User: The target is the DUF7660 domain-containing protein from Mesorhizobium.

Target sequence: MADLELWDEVDKSGAASSVQLSLFLDSVQDLPSFVRFIDALHKDREDADRKEAARSAGSHSSWNGWENGSIADFLEAAVAWATTWTDDSRRGDPAHLVDENPWKAAARIIYAGKYYE

Starting minibinder sequence: SKKDSDEQKAALQDLSADAIARLKKLVDEAKEIFKSNKSKKEKRALILKVKEQMKPIIREAYANNGKDDVSDAKLNLTVEFVYILIKHKLIQ

Model: All structures and binding effects here are computed predictions that experiments would have to confirm.

User: The first step puts L77V and E80W into the binder's fourth helix. What happens?

Model: Predicted affinity is lower. Valine shortens a hydrophobic side chain, and tryptophan replaces an acid with a bulky ring. Neither this variant nor the start can be placed reliably on the target, so contacts cannot explain the loss. The start remains the working design.

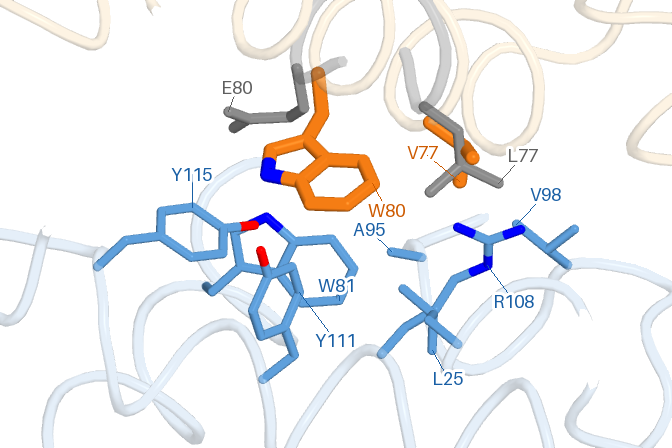
Binder substitutions L77V and E80W near target W81, R108 and Y111, with old side chains gray, new ones orange and target residues blue. These views use one predicted model apiece and draw its polar contacts as dashes; the text counts only contacts that most of the models share.

User: What about K40E in the binder's third helix, with K87H in its fourth?

Model: The pair is predicted to diminish binding and is dropped. It makes the binder more negative, but the docking is uncertain before and after, so no particular charge interaction can be blamed.

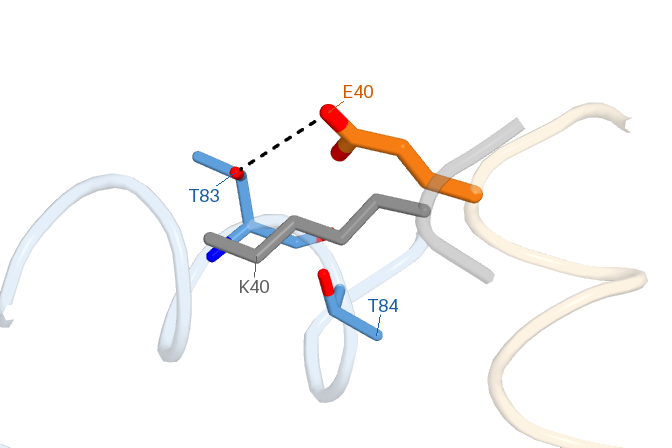
Binder K40E beside target T83 and T84, with the old binder overlaid on the new pose.

User: How does K43F fare alone?

Model: It is predicted to be harmful. An aromatic ring replaces a flexible, charged side chain in the third helix, with no dependable contacts to show why that matters. The binder keeps K43.

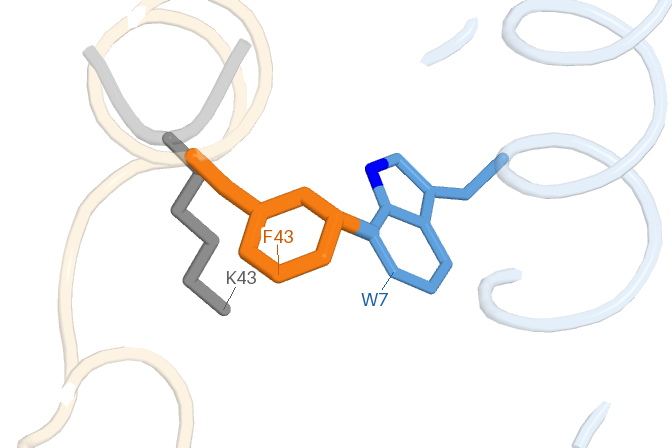
Binder K43F near target W7, with the old binder superimposed on the new pose.

User: And K40H together with A73H?

Model: This step is predicted to destabilize the complex and is set aside. The third helix loses a full positive charge and the fourth gains bulk, while the binding arrangement stays unresolved.

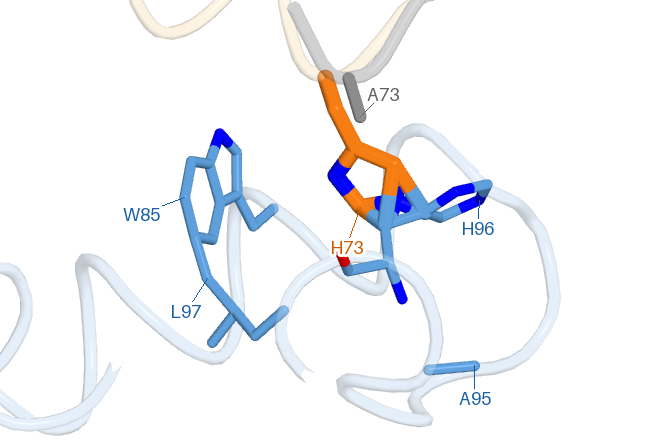
Binder A73H with target W85, A95, H96 and L97.

User: What does the charge reversal D72K do in the fourth helix?

Model: It is predicted to be tolerated, with no real gain. Neither side chain has a trustworthy partner on the target, and the working design retains D72.

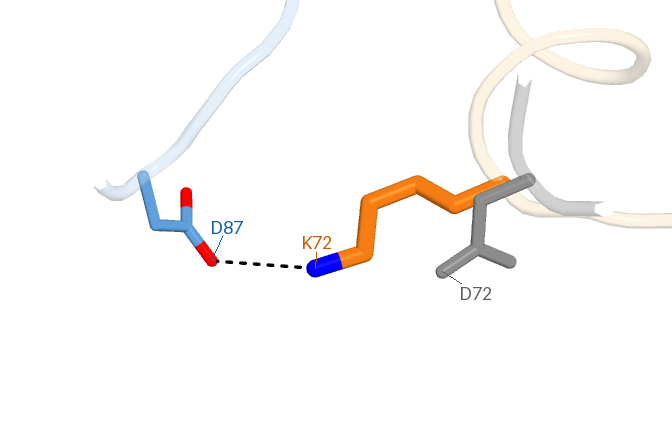
Binder D72K beside target D87.

User: Does S1K, at the binder's N-terminus, change anything?

Model: Predicted affinity is about the same. Extra charge in this loop leaves the binder's placement uncertain, and the substitution is not kept.

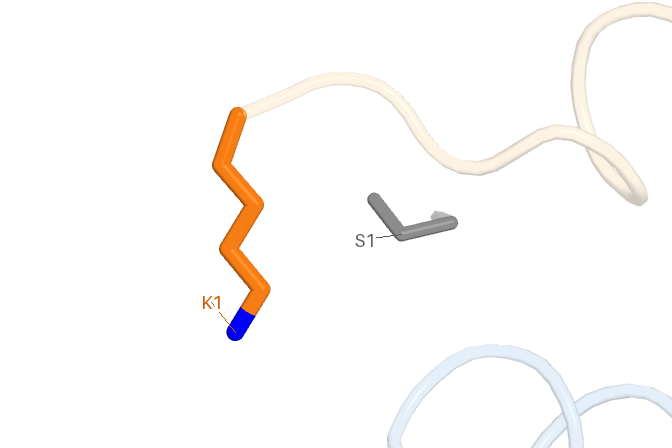
Binder S1K, with the old binder overlaid on the new pose and no target residue near enough to draw.

User: Next come L77K and K87A, both in the fourth helix.

Model: They are predicted to be damaging and are discarded. One puts a charge in place of a hydrophobic group, and the other removes a charge. Without a credible docking, their effects cannot be traced.

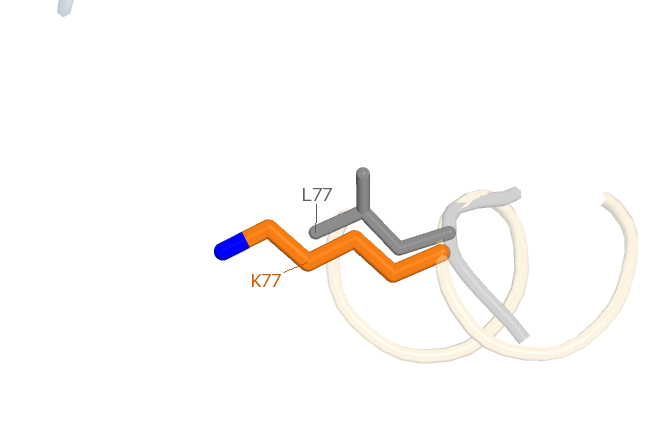
Binder L77K, with the old binder superimposed on the new pose and no target residue within drawing range.

User: How about K40N with V79D?

Model: Predicted affinity is lower, so the working design stands. Asparagine and aspartate are both poor helix formers and might weaken the binder's third and fourth helices, though no reliable contacts support an explanation.

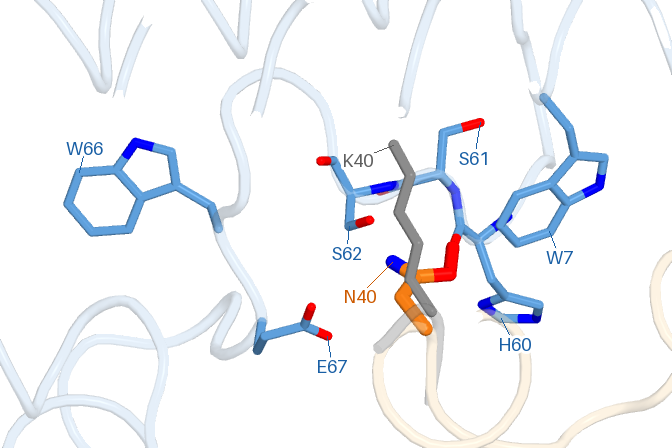
Binder K40N near target W7, W66 and E67, with the old binder overlaid on the new pose.

User: What comes of D72H plus K87N?

Model: Together they are predicted to diminish binding, and neither is kept. The earlier tolerance of lysine at binder position 72 casts some suspicion on K87N, but histidine may behave differently, and the interface is still undefined.

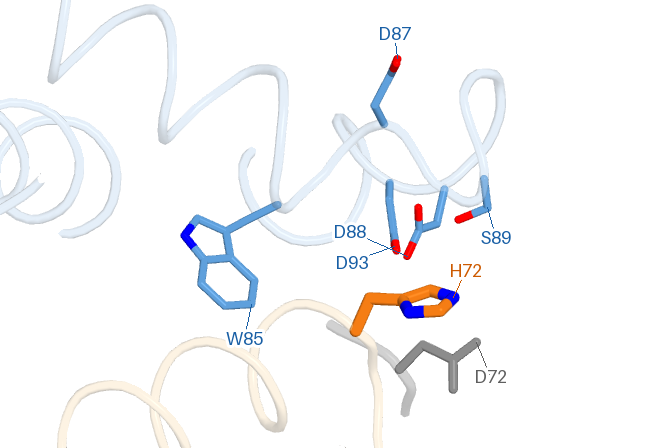
Binder D72H with target W85, D87, D88 and D93.

User: Suppose S5Y in the opening loop accompanies E80L in the fourth helix.

Model: That combination is predicted to be harmful and is left behind. Both positions become more hydrophobic, yet no clear binding mode emerges to account for the result.

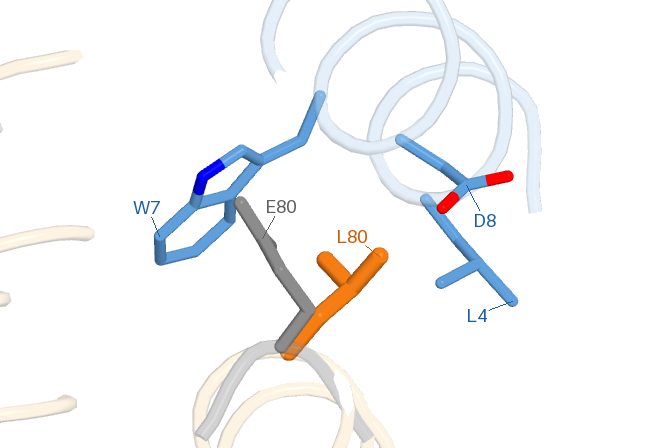
Binder E80L near target L4, W7 and D8, with the old binder superimposed on the new pose.

User: And S5Y with R44W in the third helix?

Model: This pairing is predicted to destabilize the complex, so the start is still the working design. S5Y appears in both pairs but never alone, and the geometry is too doubtful to assign blame.

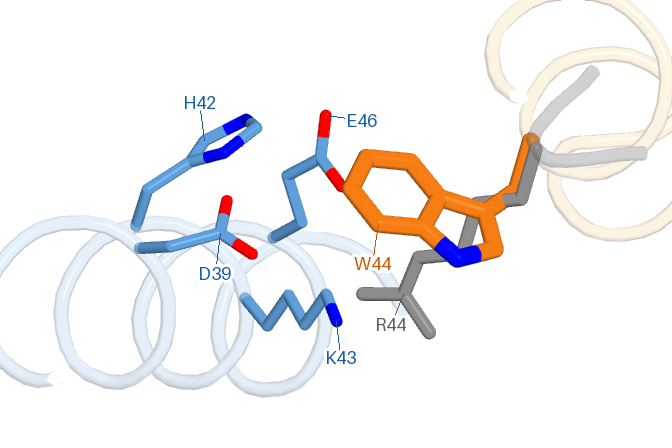
Binder R44W near target D39, H42, K43 and E46, with the old binder overlaid on the new pose.

User: The next step combines F34K in the second helix with I84L in the fourth. What is the result?

Model: It is predicted to boost binding, and the binder now takes a well-defined position. Its K34 lies against target E117 and forms a salt bridge that phenylalanine could not make. Its L84 rests on target Y115, perhaps because leucine, branching farther from the backbone than isoleucine, fits the ring better. Either substitution could be responsible, and both enter the working design.

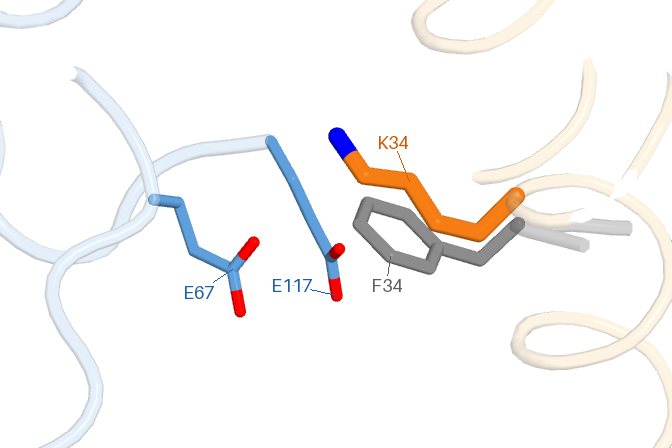
Binder F34K with target E67 and E117.

User: On that background, what do D72W and K87Q do?

Model: Predicted affinity is far lower. Binder K87 forms salt bridges with target E67 and E117 in the working design, whereas binder D72 has no consistent partner. After the substitutions, the docking becomes uncertain again. Losing the positive charge beside those acids is a plausible cause, although the bulky tryptophan may contribute. Neither is carried forward.

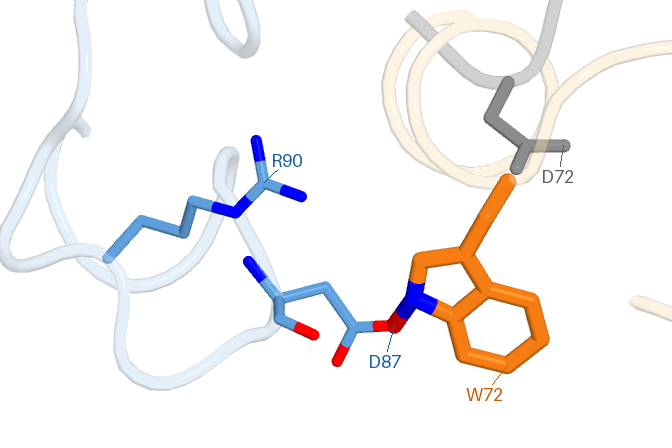
Binder D72W near target D87 and R90.

User: What about R44W paired with L77D?

Model: This step is predicted to be damaging and is dropped. In the working design, binder R44 makes a salt bridge with target E76 and lies along A80, Y116 and E117, while binder L77 sits against target W81 and R108. The variant has no dependable placement. Tryptophan cannot replace the charge pairing, and aspartate is a poor substitute for leucine's nonpolar surface, so either could explain the loss.

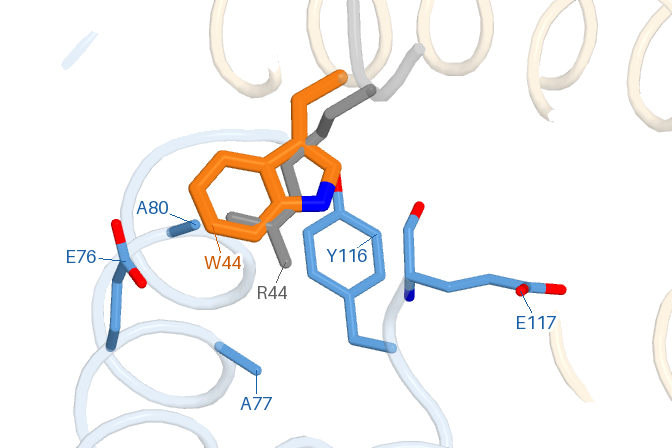
Binder R44W among target E76, A80, Y116 and E117.

User: How does H88N, at the end of the fourth helix, compare?

Model: It is predicted to be strongly advantageous and joins the working design. The histidine rests against target G14 and A15, whereas the asparagine hydrogen-bonds to target S18. A small amide seems well suited to that serine's hydroxyl.

Other contacts shift too. Binder R44 gains a hydrogen bond to the backbone of target E117 and leaves target A80, binder L77 reaches target L97 and E100, and binder K40 loses its salt bridges to target D73 and E76. The gain belongs to this single substitution, but may partly reflect that wider adjustment.

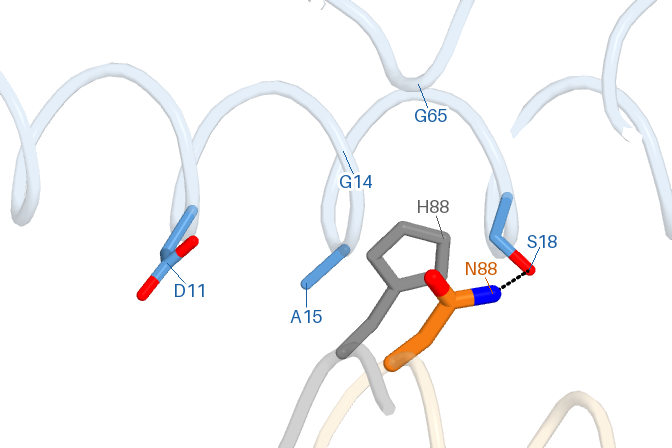
Binder H88N with target D11, G14, A15 and S18.

User: What follows from E52K in the third helix and F81I in the fourth?

Model: The pair is predicted to stabilize the complex, and both are kept. Binder residue 52 stays against target W85 and, as lysine, adds a salt bridge to target D87. Binder I81 only grazes target R108, where F81 has no lasting contact. Elsewhere, binder S5 meets target S22, and binder D6 gains a backbone hydrogen bond to target D26, though this brings like charges together. The new salt bridge is a tempting explanation, but neither substitution is tested alone.

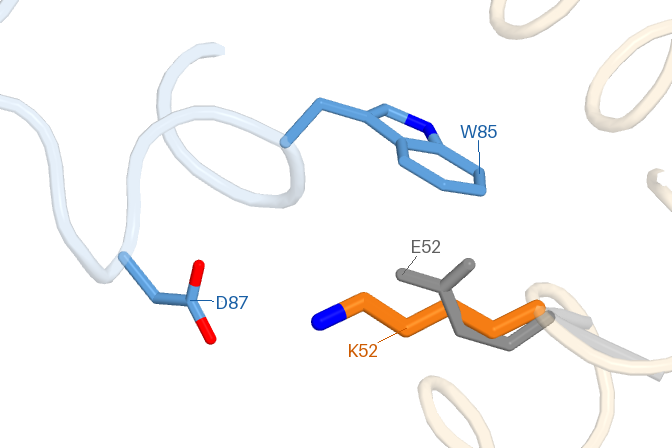
Binder E52K beside target W85 and D87.

User: And L48M in the third helix with E80L in the fourth?

Model: Predicted affinity is lower, leaving the working design unchanged. Binder M48 covers target T84 and W85 much as leucine does. Binder L80 still touches target W81 and W85 and adds H96, but lacks glutamate's hydrogen bonds to the tryptophans. Binder K51 and K52 also come away from target W85, and the bridge to target D87 disappears.

A salt bridge from binder K40 to target E76 and a backbone hydrogen bond between binder N76 and target W85 do not make up the difference. The tryptophans' ring NH groups probably favor a polar partner, though an effect of methionine cannot be excluded.

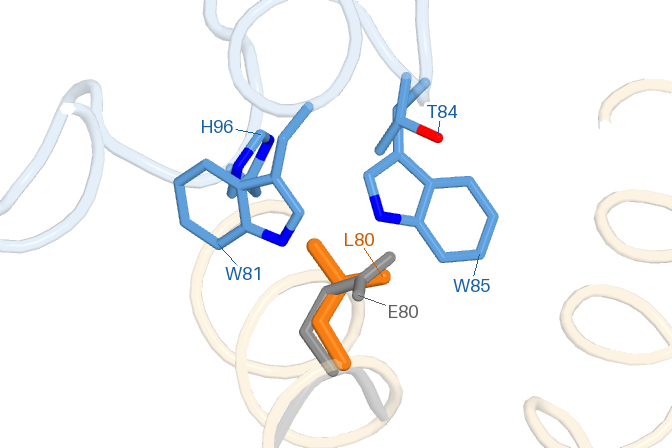
Binder E80L among target W81, T84, W85 and H96.

User: What about K3Y in the opening loop and E7D in the first helix?

Model: They are predicted to be harmless but bring no benefit, so neither is adopted. Binder residue 3 just brushes target V19 either way. The shorter binder D7 keeps the salt bridge to target R108 and stays near the like-charged target D26, but loses its backbone hydrogen bond there. Binder D6 settles against that same aspartate, while binder L48 parts from target T84 and binder K52 from target D87. These shifts may be minor or may cancel out.

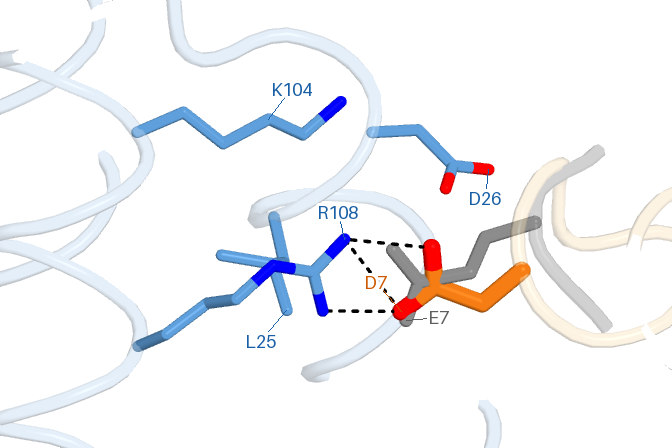
Binder E7D with target L25, D26, K104 and R108.

User: Does K40R in the third helix make a difference?

Model: Predicted affinity is essentially unchanged, and the binder keeps K40. Lysine only skims target E76 and E117. Arginine forms a salt bridge with target E76, lies against E117, and hydrogen-bonds to the target's N68 and the backbone of its Y116 and E117. Meanwhile, binder K52 loses its bridge to target D87, and binder S71 its hydrogen bond to target D99. Gains in one area may be offset in another.

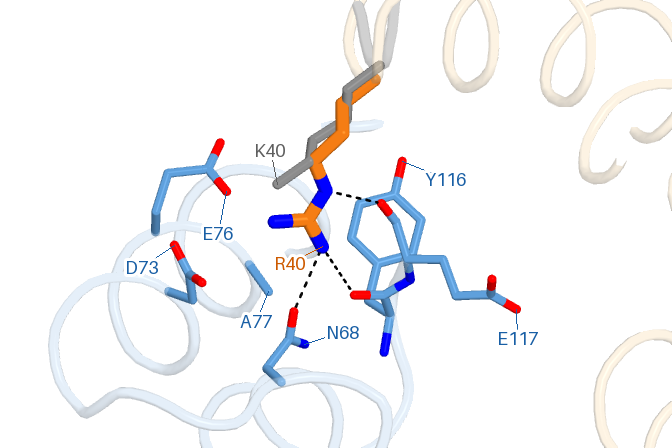
Binder K40R with target N68, E76, Y116 and E117.

User: Which design is best overall, and what does this target want from a binder?

Model: The best carries F34K, E52K, F81I, I84L and H88N. Its predicted affinity is far higher than the start's, and its interface is modelled with confidence.

Final sequence: SKKDSDEQKAALQDLSADAIARLKKLVDEAKEIKKSNKSKKEKRALILKVKKQMKPIIREAYANNGKDDVSDAKLNLTVEIVYLLIKNKLIQ

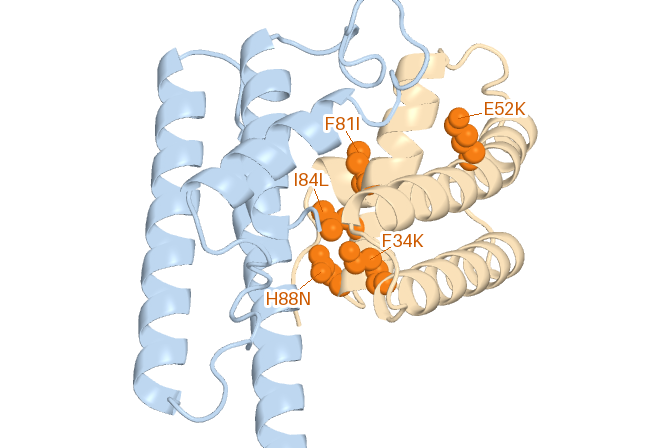
The whole final complex, with the target pale blue, the binder pale orange and side chains that differ from the start as orange spheres.

The predictions most clearly favor a small hydrogen-bonding side chain, asparagine, at binder position 88, facing target S18. They also favor positive charges opposite the target's acids: binder K34 and K87 at target E117, and binder R44 at target E76. Binder K52 pairs with target D87, although that bridge can vanish with little predicted cost.

Nonpolar side chains supply much of the packing, with binder L48 and V79 on target W85, binder L77 against target H96, E100 and R108, and binder L84 on target Y115. Among them, binder position 80 appears to need a hydrogen-bond acceptor such as glutamate for target W81 and W85. At binder position 7, either acid reaches target R108.

The predictions argue against removing the binder's positive charge at 44 or 87, placing a charge at 77 or 79, or making 80 hydrophobic, though each warning rests on paired substitutions. Extra local contacts, as with K40R, need not raise predicted affinity, so a substitution is best judged across the whole interface.